# Mutating a helical minibinder against HPr

The starting design was an 83-residue minibinder that laid its second and third helices against the phosphocarrier protein HPr. All structures and binding outcomes here were computed, not measured.

Target sequence: MISRTVAIGSSVGLHARPASVLAEAVEESDVEVTIAFDGEEADAASLLEIMTLGAKHGDVVTLSTEDDSAGAVLDSLVELLSRDLDQE

Starting design: SPEVDRRVRELLEKAERDAEGLDAELAAYFLSLVDRFARNMKKYALQSGEPKSDIFRFMMETYDEMLPEMRKLAAEKARAANQ

Backbone model:
């Protein structure tokens, strides 16, 4: 298992747009990714589960996978979540 | 906090109303997601120094985005069942 942490860049938090961008990227990668915040875990391919975490701008989340070879995938997801997609 | 409890209760009651029309399995799924979200928002509201009005606005804005996504899932399930 490998993991990465990232502070949420979206100024409005993990609302539908940044959650959708994350979920689509995870789906396209074909890697099973878990996103965690404040003791709760969600399937990172599920837009609805991601939104239930309630993570806001600046909150630190953890991305993890059992696929030890998927470090580049996690790095790309960190980059996505660190950006303020709602203001680009 | 009575204000936080009231706001969480109002959200859960709204979710029960908005789940009307979903099949029983999807309604149960949606309400479990909203319940988890409400627990997380209550925890945040009780522990954060942020104004509660900002937290409640974030809560309701997020919920308003969850509902149409759940309805899209319901429509997709209905189409798959017709195949």
């Amino acid at each position: 298992m490998i993991s990465r942490t990232v502070a949420i860049g979206s100024s409005v938090g993990l609302h539908a747009r940044p959650a959708s961008v994350l979920a689509e990227a995870v789906e396209e990668s074909d890697v099973e990714v878990t996103i965690a915040f404040d003791g709760e875990e969600a399937d990172a391919a599920s837009l609805l589960e991601i939104m239930t975490l309630g993570a806001k701008h600046g909150d630190v989340v953890t991305l993890s996978t059992e696929d030890d070879s998927a470090g580049a995938v996690l790095d790309s997801l960190v980059e996505l979540l660190s950006r303020d997609l709602d203001q680009e | 906090s009575p204000e936080v409890d009231r706001r969480v209760r109002e959200l859960l009651e709204k979710a029960e109303r908005d789940a009307e029309g979903l099949d029983a399995e999807l309604a149960a799924y949606f309400l479990s997601l909203v319940d988890r979200f409400a627990r997380n928002m209550k925890k945040y509201a009780l522990q954060s120094g942020e104004p509660k009005s900002d937290i409640f606005r974030f809560m309701m804005e997020t919920y308003d985005e969850m509902l149409p996504e759940m309805r899209k899932l319901a429509a997709e399930k209905a189409r798959a069942a017709n195949q």

On binder helix 2, L33, F37 and M41 covered target L48, T52 and G54, while R36, N40 and K43 hydrogen-bonded to the target's backbone. Helix 3 ran past target H15 and A16 and the hydrophobic patch of L47, L48 and M51. Each variant was compared with the template, meaning the best design so far.

## K43R and T62H

Binder K43 hydrogen-bonded to the backbone of target D38, while binder T62 bonded to target H15 and touched M51. With K43R and T62H, recognition of the target was predicted to continue about unaltered, so the starting design remained the template.

The arginine formed a salt bridge with target D38, and the histidine bonded to target H15 and the M51 backbone. Binder F37 gained contact with target G54, but binder M66 lost target L48, so gains and losses may have cancelled.

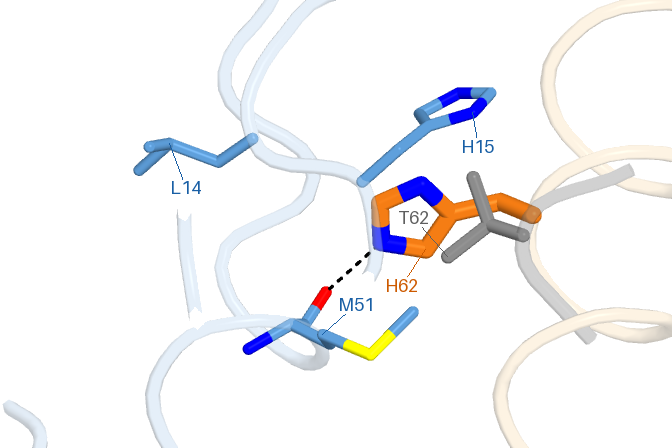
T62H, with the old side chain in gray, the new one in orange, and target L14, H15 and M51 in blue. Dashes in these pictures mark polar contacts in a single prediction; only those that persist from model to model count as bonds in the text.

## F37T and E65K

Binder F37 rested on target T52, and binder E65 hydrogen-bonded to target H15 and the A16 backbone. Predicted affinity after F37T and E65K: much worsened.

The variant could not be placed reliably on the target. Threonine offers less packing surface than phenylalanine, and lysine cannot accept hydrogen bonds as glutamate does, so either mutation could have hurt.

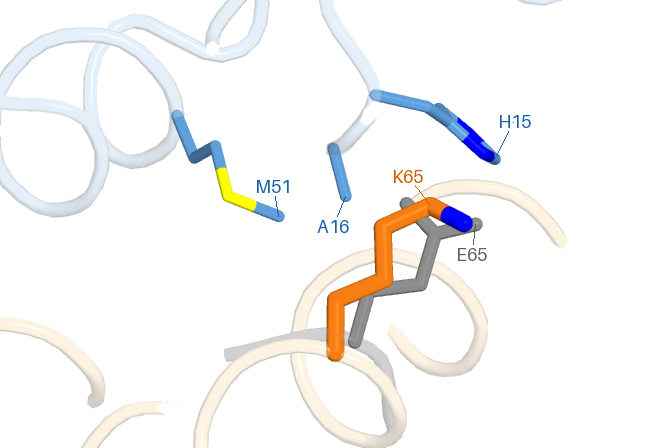
E65K laid onto the template's pose, beside target H15, A16 and M51.

## N40D and E50F

Binder N40 lay against target E40 and bonded to the T52 backbone, while the binder's loop residue E50 grazed target K56. The computed verdict on N40D and E50F was a large loss.

No dependable binding arrangement emerged. Aspartate lacks asparagine's hydrogen-bond donor and would put a negative charge beside target E40, a plausible cost, although the loop mutation may also have contributed.

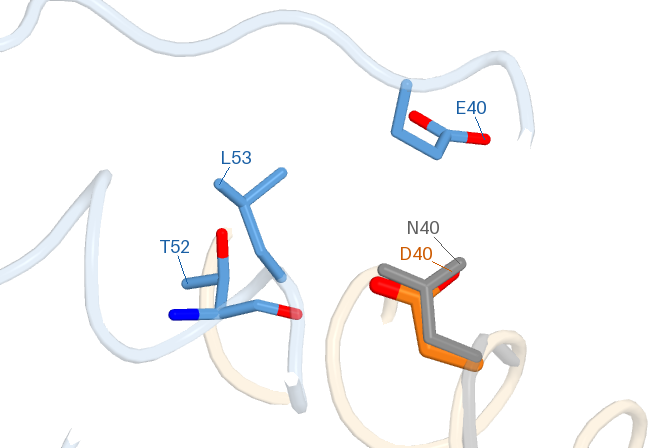
N40D superimposed on the template's pose, near target E40, T52 and L53.

## F37N and T62I

Binder F37 covered target T52, and binder T62 contacted target H15 and M51. Together, F37N and T62I rendered the binder far less potent in the prediction.

The asparagine only brushed target T52, while the isoleucine packed against target H15 and M51 without a hydrogen bond. Binder M41 and M66 lost their respective contacts with target G54 and M51, though new backbone bonds appeared elsewhere. Removing the aromatic ring may have loosened the central packing.

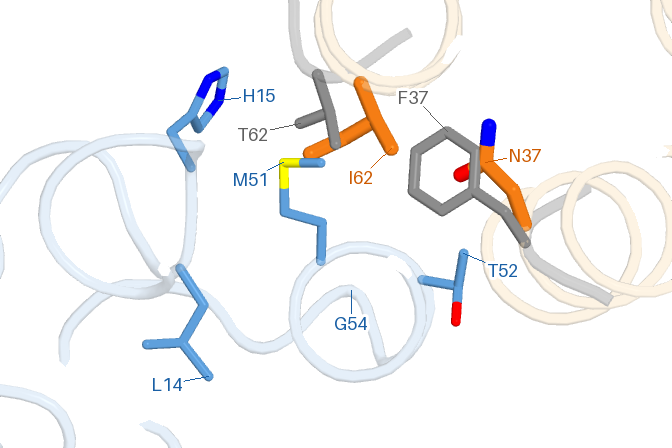
T62I and F37N among target H15, M51, T52 and G54.

## F37G and Y44F

Binder F37 sat on target T52, and binder Y44 leaned on target K56. With F37G and Y44F on the binder, modelled binding was sharply down against the template.

The pose was too uncertain to read contacts from. Glycine removes the side chain and tends to destabilize helices, making it the likelier culprit, but the loss of the tyrosine hydroxyl was not tested alone.

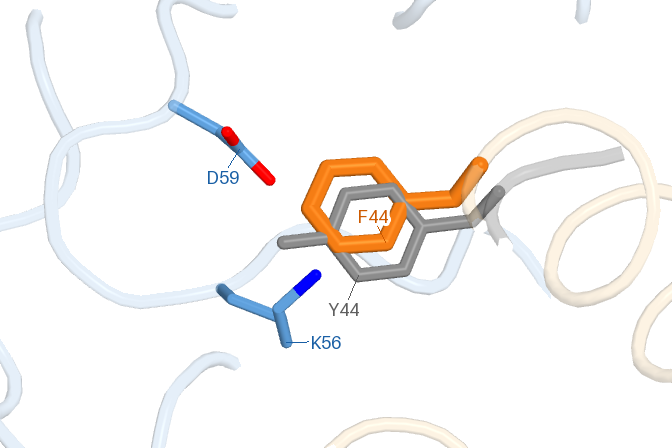
Y44F beside target K56 and D59.

## N40I and M41S

Binder N40 bonded to the backbone of target T52, and its neighbor M41 touched target G54. The N40I and M41S variant was expected to bind far less tightly than the template.

It had no trustworthy placement. Isoleucine cannot make the amide's hydrogen bond, and serine has little of methionine's reach, so helix 2 may have lost its grip here.

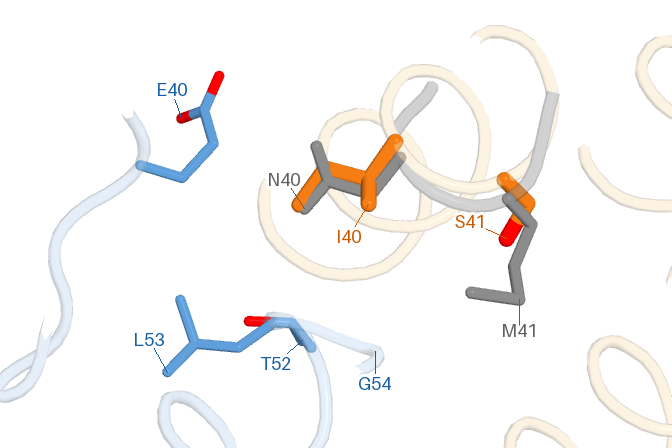
N40I and M41S with target E40, T52, L53 and G54.

## E61Q and T62F

Binder E61 skimmed target H15, to which binder T62 was hydrogen-bonded. With E61Q and T62F, recognition was predicted to deteriorate severely.

The modelled complex was unreliable. One possibility is that a phenyl ring was too bulky for the space beside target H15 and M51, where the smaller, polar histidine had been tolerated.

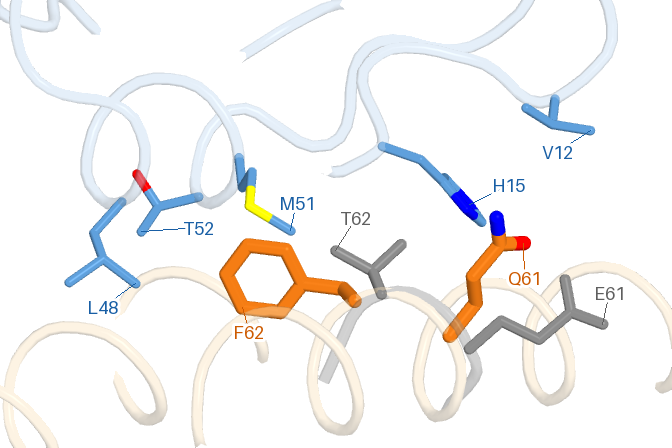
T62F and E61Q laid onto the template's pose, near target V12, H15, L48, M51 and T52.

## F58W and T62D

Binder F58 spanned target H15, G54 and K56, and binder T62 met target H15 and M51. Computed affinity after F58W and T62D: worsened.

Of those partners, each new residue kept only target H15, with the aspartate still hydrogen-bonding to it. Binder M41 also came away from target G54. This suggests that keeping the hydrogen bond could not make up for lost packing.

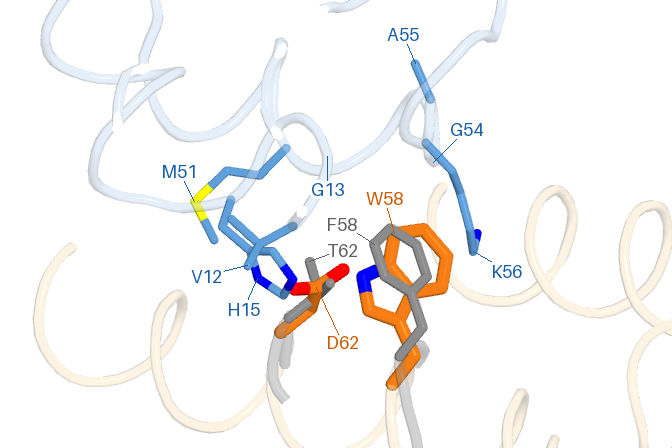
F58W and T62D around target H15, M51, G54 and K56.

## Q47R and N82R

Neither Q47 on binder helix 2 nor N82 on helix 3 had a steady contact with the target. The predicted verdict on Q47R and N82R was a gain, and this variant became the template.

Binder R47 formed a salt bridge with target D38, while binder R82 still had no consistent partner. A longer, positive side chain reaching an acidic loop is the natural explanation, though the mutations were not tested separately.

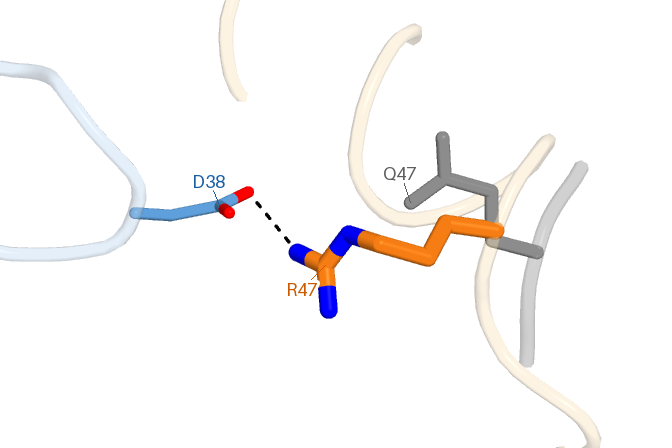
Q47R next to target D38.

## F58Y and T62I

Binder F58 lay across target H15, G54 and K56, while binder T62 bonded to target H15 and touched M51. F58Y and T62I rendered the binder more potent in the prediction, and both were carried into the template.

The tyrosine kept target G54 and K56, gave up H15 and added a hydrogen bond to the A55 backbone. The isoleucine packed against target H15 and M51, while binder M41 lost target G54. The new bond and the nonpolar packing may both have helped. T62I had also appeared in the large loss with F37N, which now pointed more toward that partner mutation.

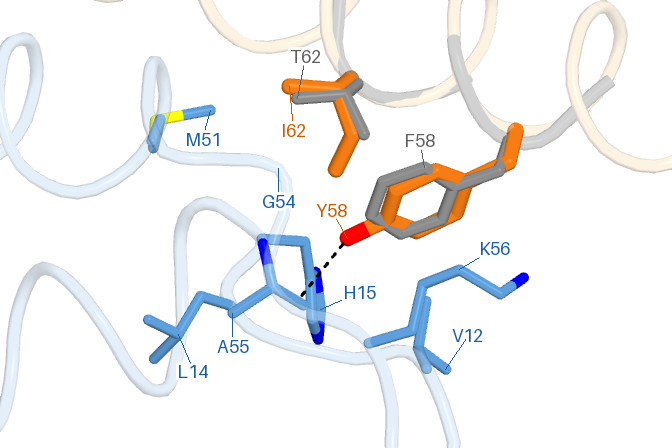
F58Y and T62I with target H15, M51, G54, A55 and K56.

## F37Q and Y58N

Binder F37 rested on target T52, and binder Y58 engaged the target loop from G54 to K56. F37Q and Y58N on the binder sent predicted binding down against the template.

The glutamine still touched target T52, but the asparagine left the loop and bonded to target H15. Binder Y44 also lost the contacts it had in this template with the target's F37 and D59. Smaller polar residues probably could not replace the rings' surface and reach.

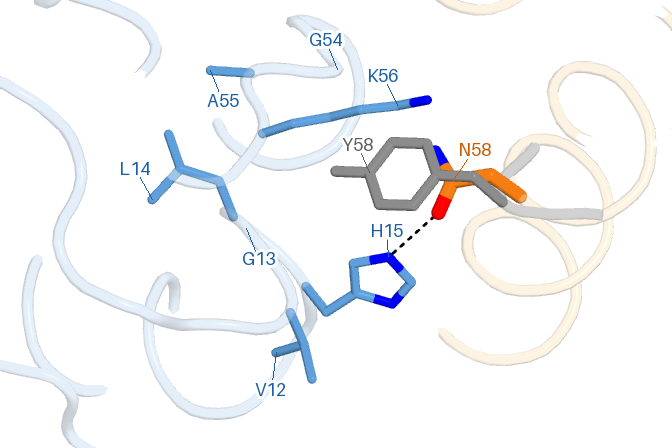
Y58N near target H15, G54, A55 and K56.

## R36L and E65A

In the template, binder R36 bonded to the backbone of target E41 and paired with target E49, while binder E65 held target H15 and A16. The R36L and E65A variant was expected to bind less tightly.

The leucine settled against target T52, and the alanine hardly reached target H15, A16 or M51. Both positions gave up their polar interactions, which the new packing apparently did not repay.

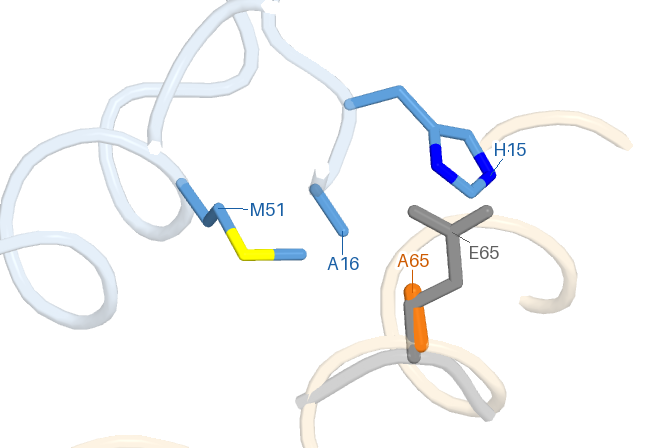
E65A opposite target H15, A16 and M51.

## Y29L and R47M

Binder Y29 made glancing contact with target S46 and E49, and binder R47 was salt-bridged to target D38. With Y29L and R47M, recognition was predicted to deteriorate greatly.

Neither replacement kept a steady target contact, and binder L33 lost target E49. The result supports a role for the salt bridge, although the tyrosine may have mattered more than its light contacts implied.

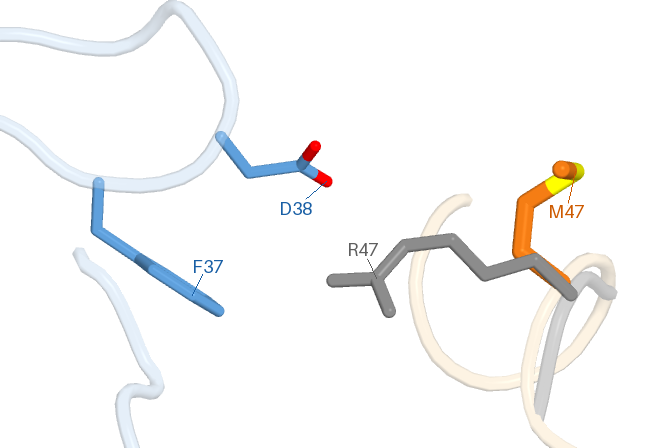
R47M beside the target's F37 and D38.

## M66F and E69K

Binder M66 packed against target L48 and M51, and binder E69 against target L47 and L48. Modelled affinity after M66F and E69K: much worsened.

Both replacements kept the same partners and little shifted elsewhere, so the contacts do not explain a loss this large. A rigid ring may have fitted less well than flexible methionine, or the charge reversal may have been costly.

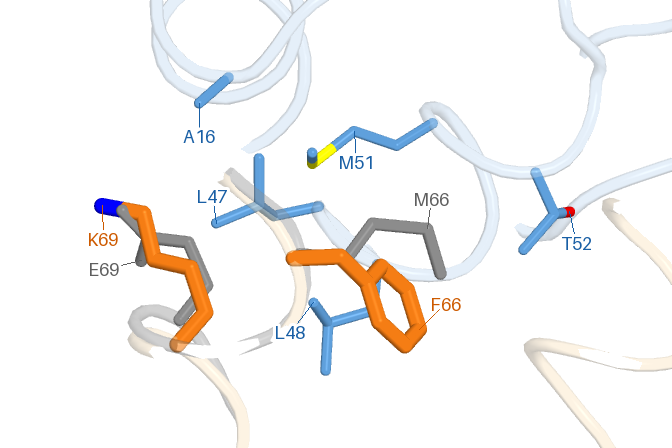
M66F and E69K facing target A16, L47, L48, M51 and T52.

## E50S and E65L

Binder E50 formed a salt bridge with target K56 in this template, and binder E65 hydrogen-bonded to target H15 and the A16 backbone. The computed verdict on E50S and E65L was a heavy loss.

The serine had no lasting contact, and the leucine touched target H15 and A16 without bonding to them. Binder M66 also lost target M51. Filling the space was probably no substitute for the carboxylates' interactions.

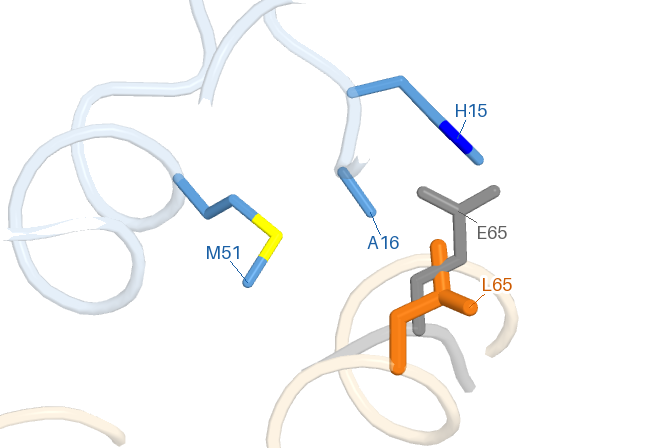
E65L alongside target H15, A16 and M51.

## D35E and Y44R

Binder D35 had no regular target contact, while binder Y44 touched the target's F37, K56 and D59, hydrogen-bonding to the last. D35E and Y44R left the binder about equally potent in the prediction, and the template was retained.

The glutamate stayed unengaged. The arginine made a salt bridge with target D59 and bonded to the G54 backbone, but sat close to the positive target K56. That repulsion and the lost aromatic packing may have offset the gains.

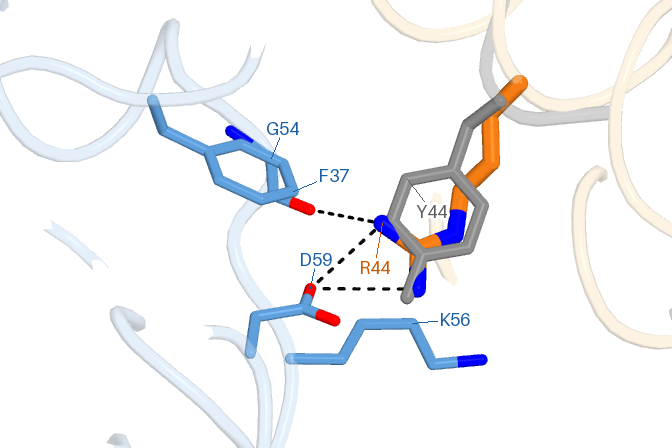
Y44R among the target's F37, G54, K56 and D59.

## The best design: Q47R, F58Y, T62I and N82R

The best design carried these four mutations. It was predicted to bind far better than the starting design, with a confidently modelled interface.

Final sequence: SPEVDRRVRELLEKAERDAEGLDAELAAYFLSLVDRFARNMKKYALRSGEPKSDIFRYMMEIYDEMLPEMRKLAAEKARAARQ

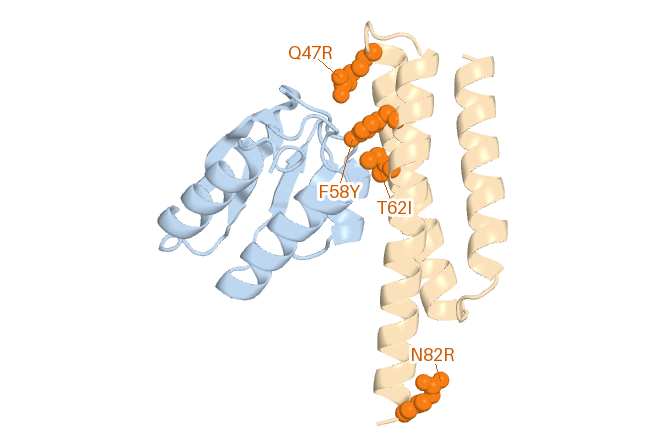
The whole final complex, with the target in pale blue, the binder in pale orange and the mutated side chains as orange spheres.

## What HPr wants from a binder

The predictions favored a largely nonpolar center, with binder L33, F37, I62 and M66 covering target L48, M51 and T52, and binder E69 lying against target L47 and L48. At binder position 58 they favored tyrosine, which could both pack against the target's G54 to K56 loop and bond to its backbone.

Around that center, they favored matched polar groups: an amide at binder position 40 for the target T52 backbone, and a carboxylate at binder position 65 for target H15 and A16. Binder R36, R39, K43 and R47 met the acidic target residues D38, E40 and E49, while binder E50 paired with target K56. Binder position 43 tolerated lysine or arginine, and position 44 tyrosine or arginine.

The predictions argued against small or polar residues at binder position 37, tryptophan or asparagine at 58, and phenylalanine or aspartate at 62. They also disfavored replacing binder N40, R47 or E65, and combining M66F with E69K. Because every mutation came in a pair, these preferences for individual positions remain inferences.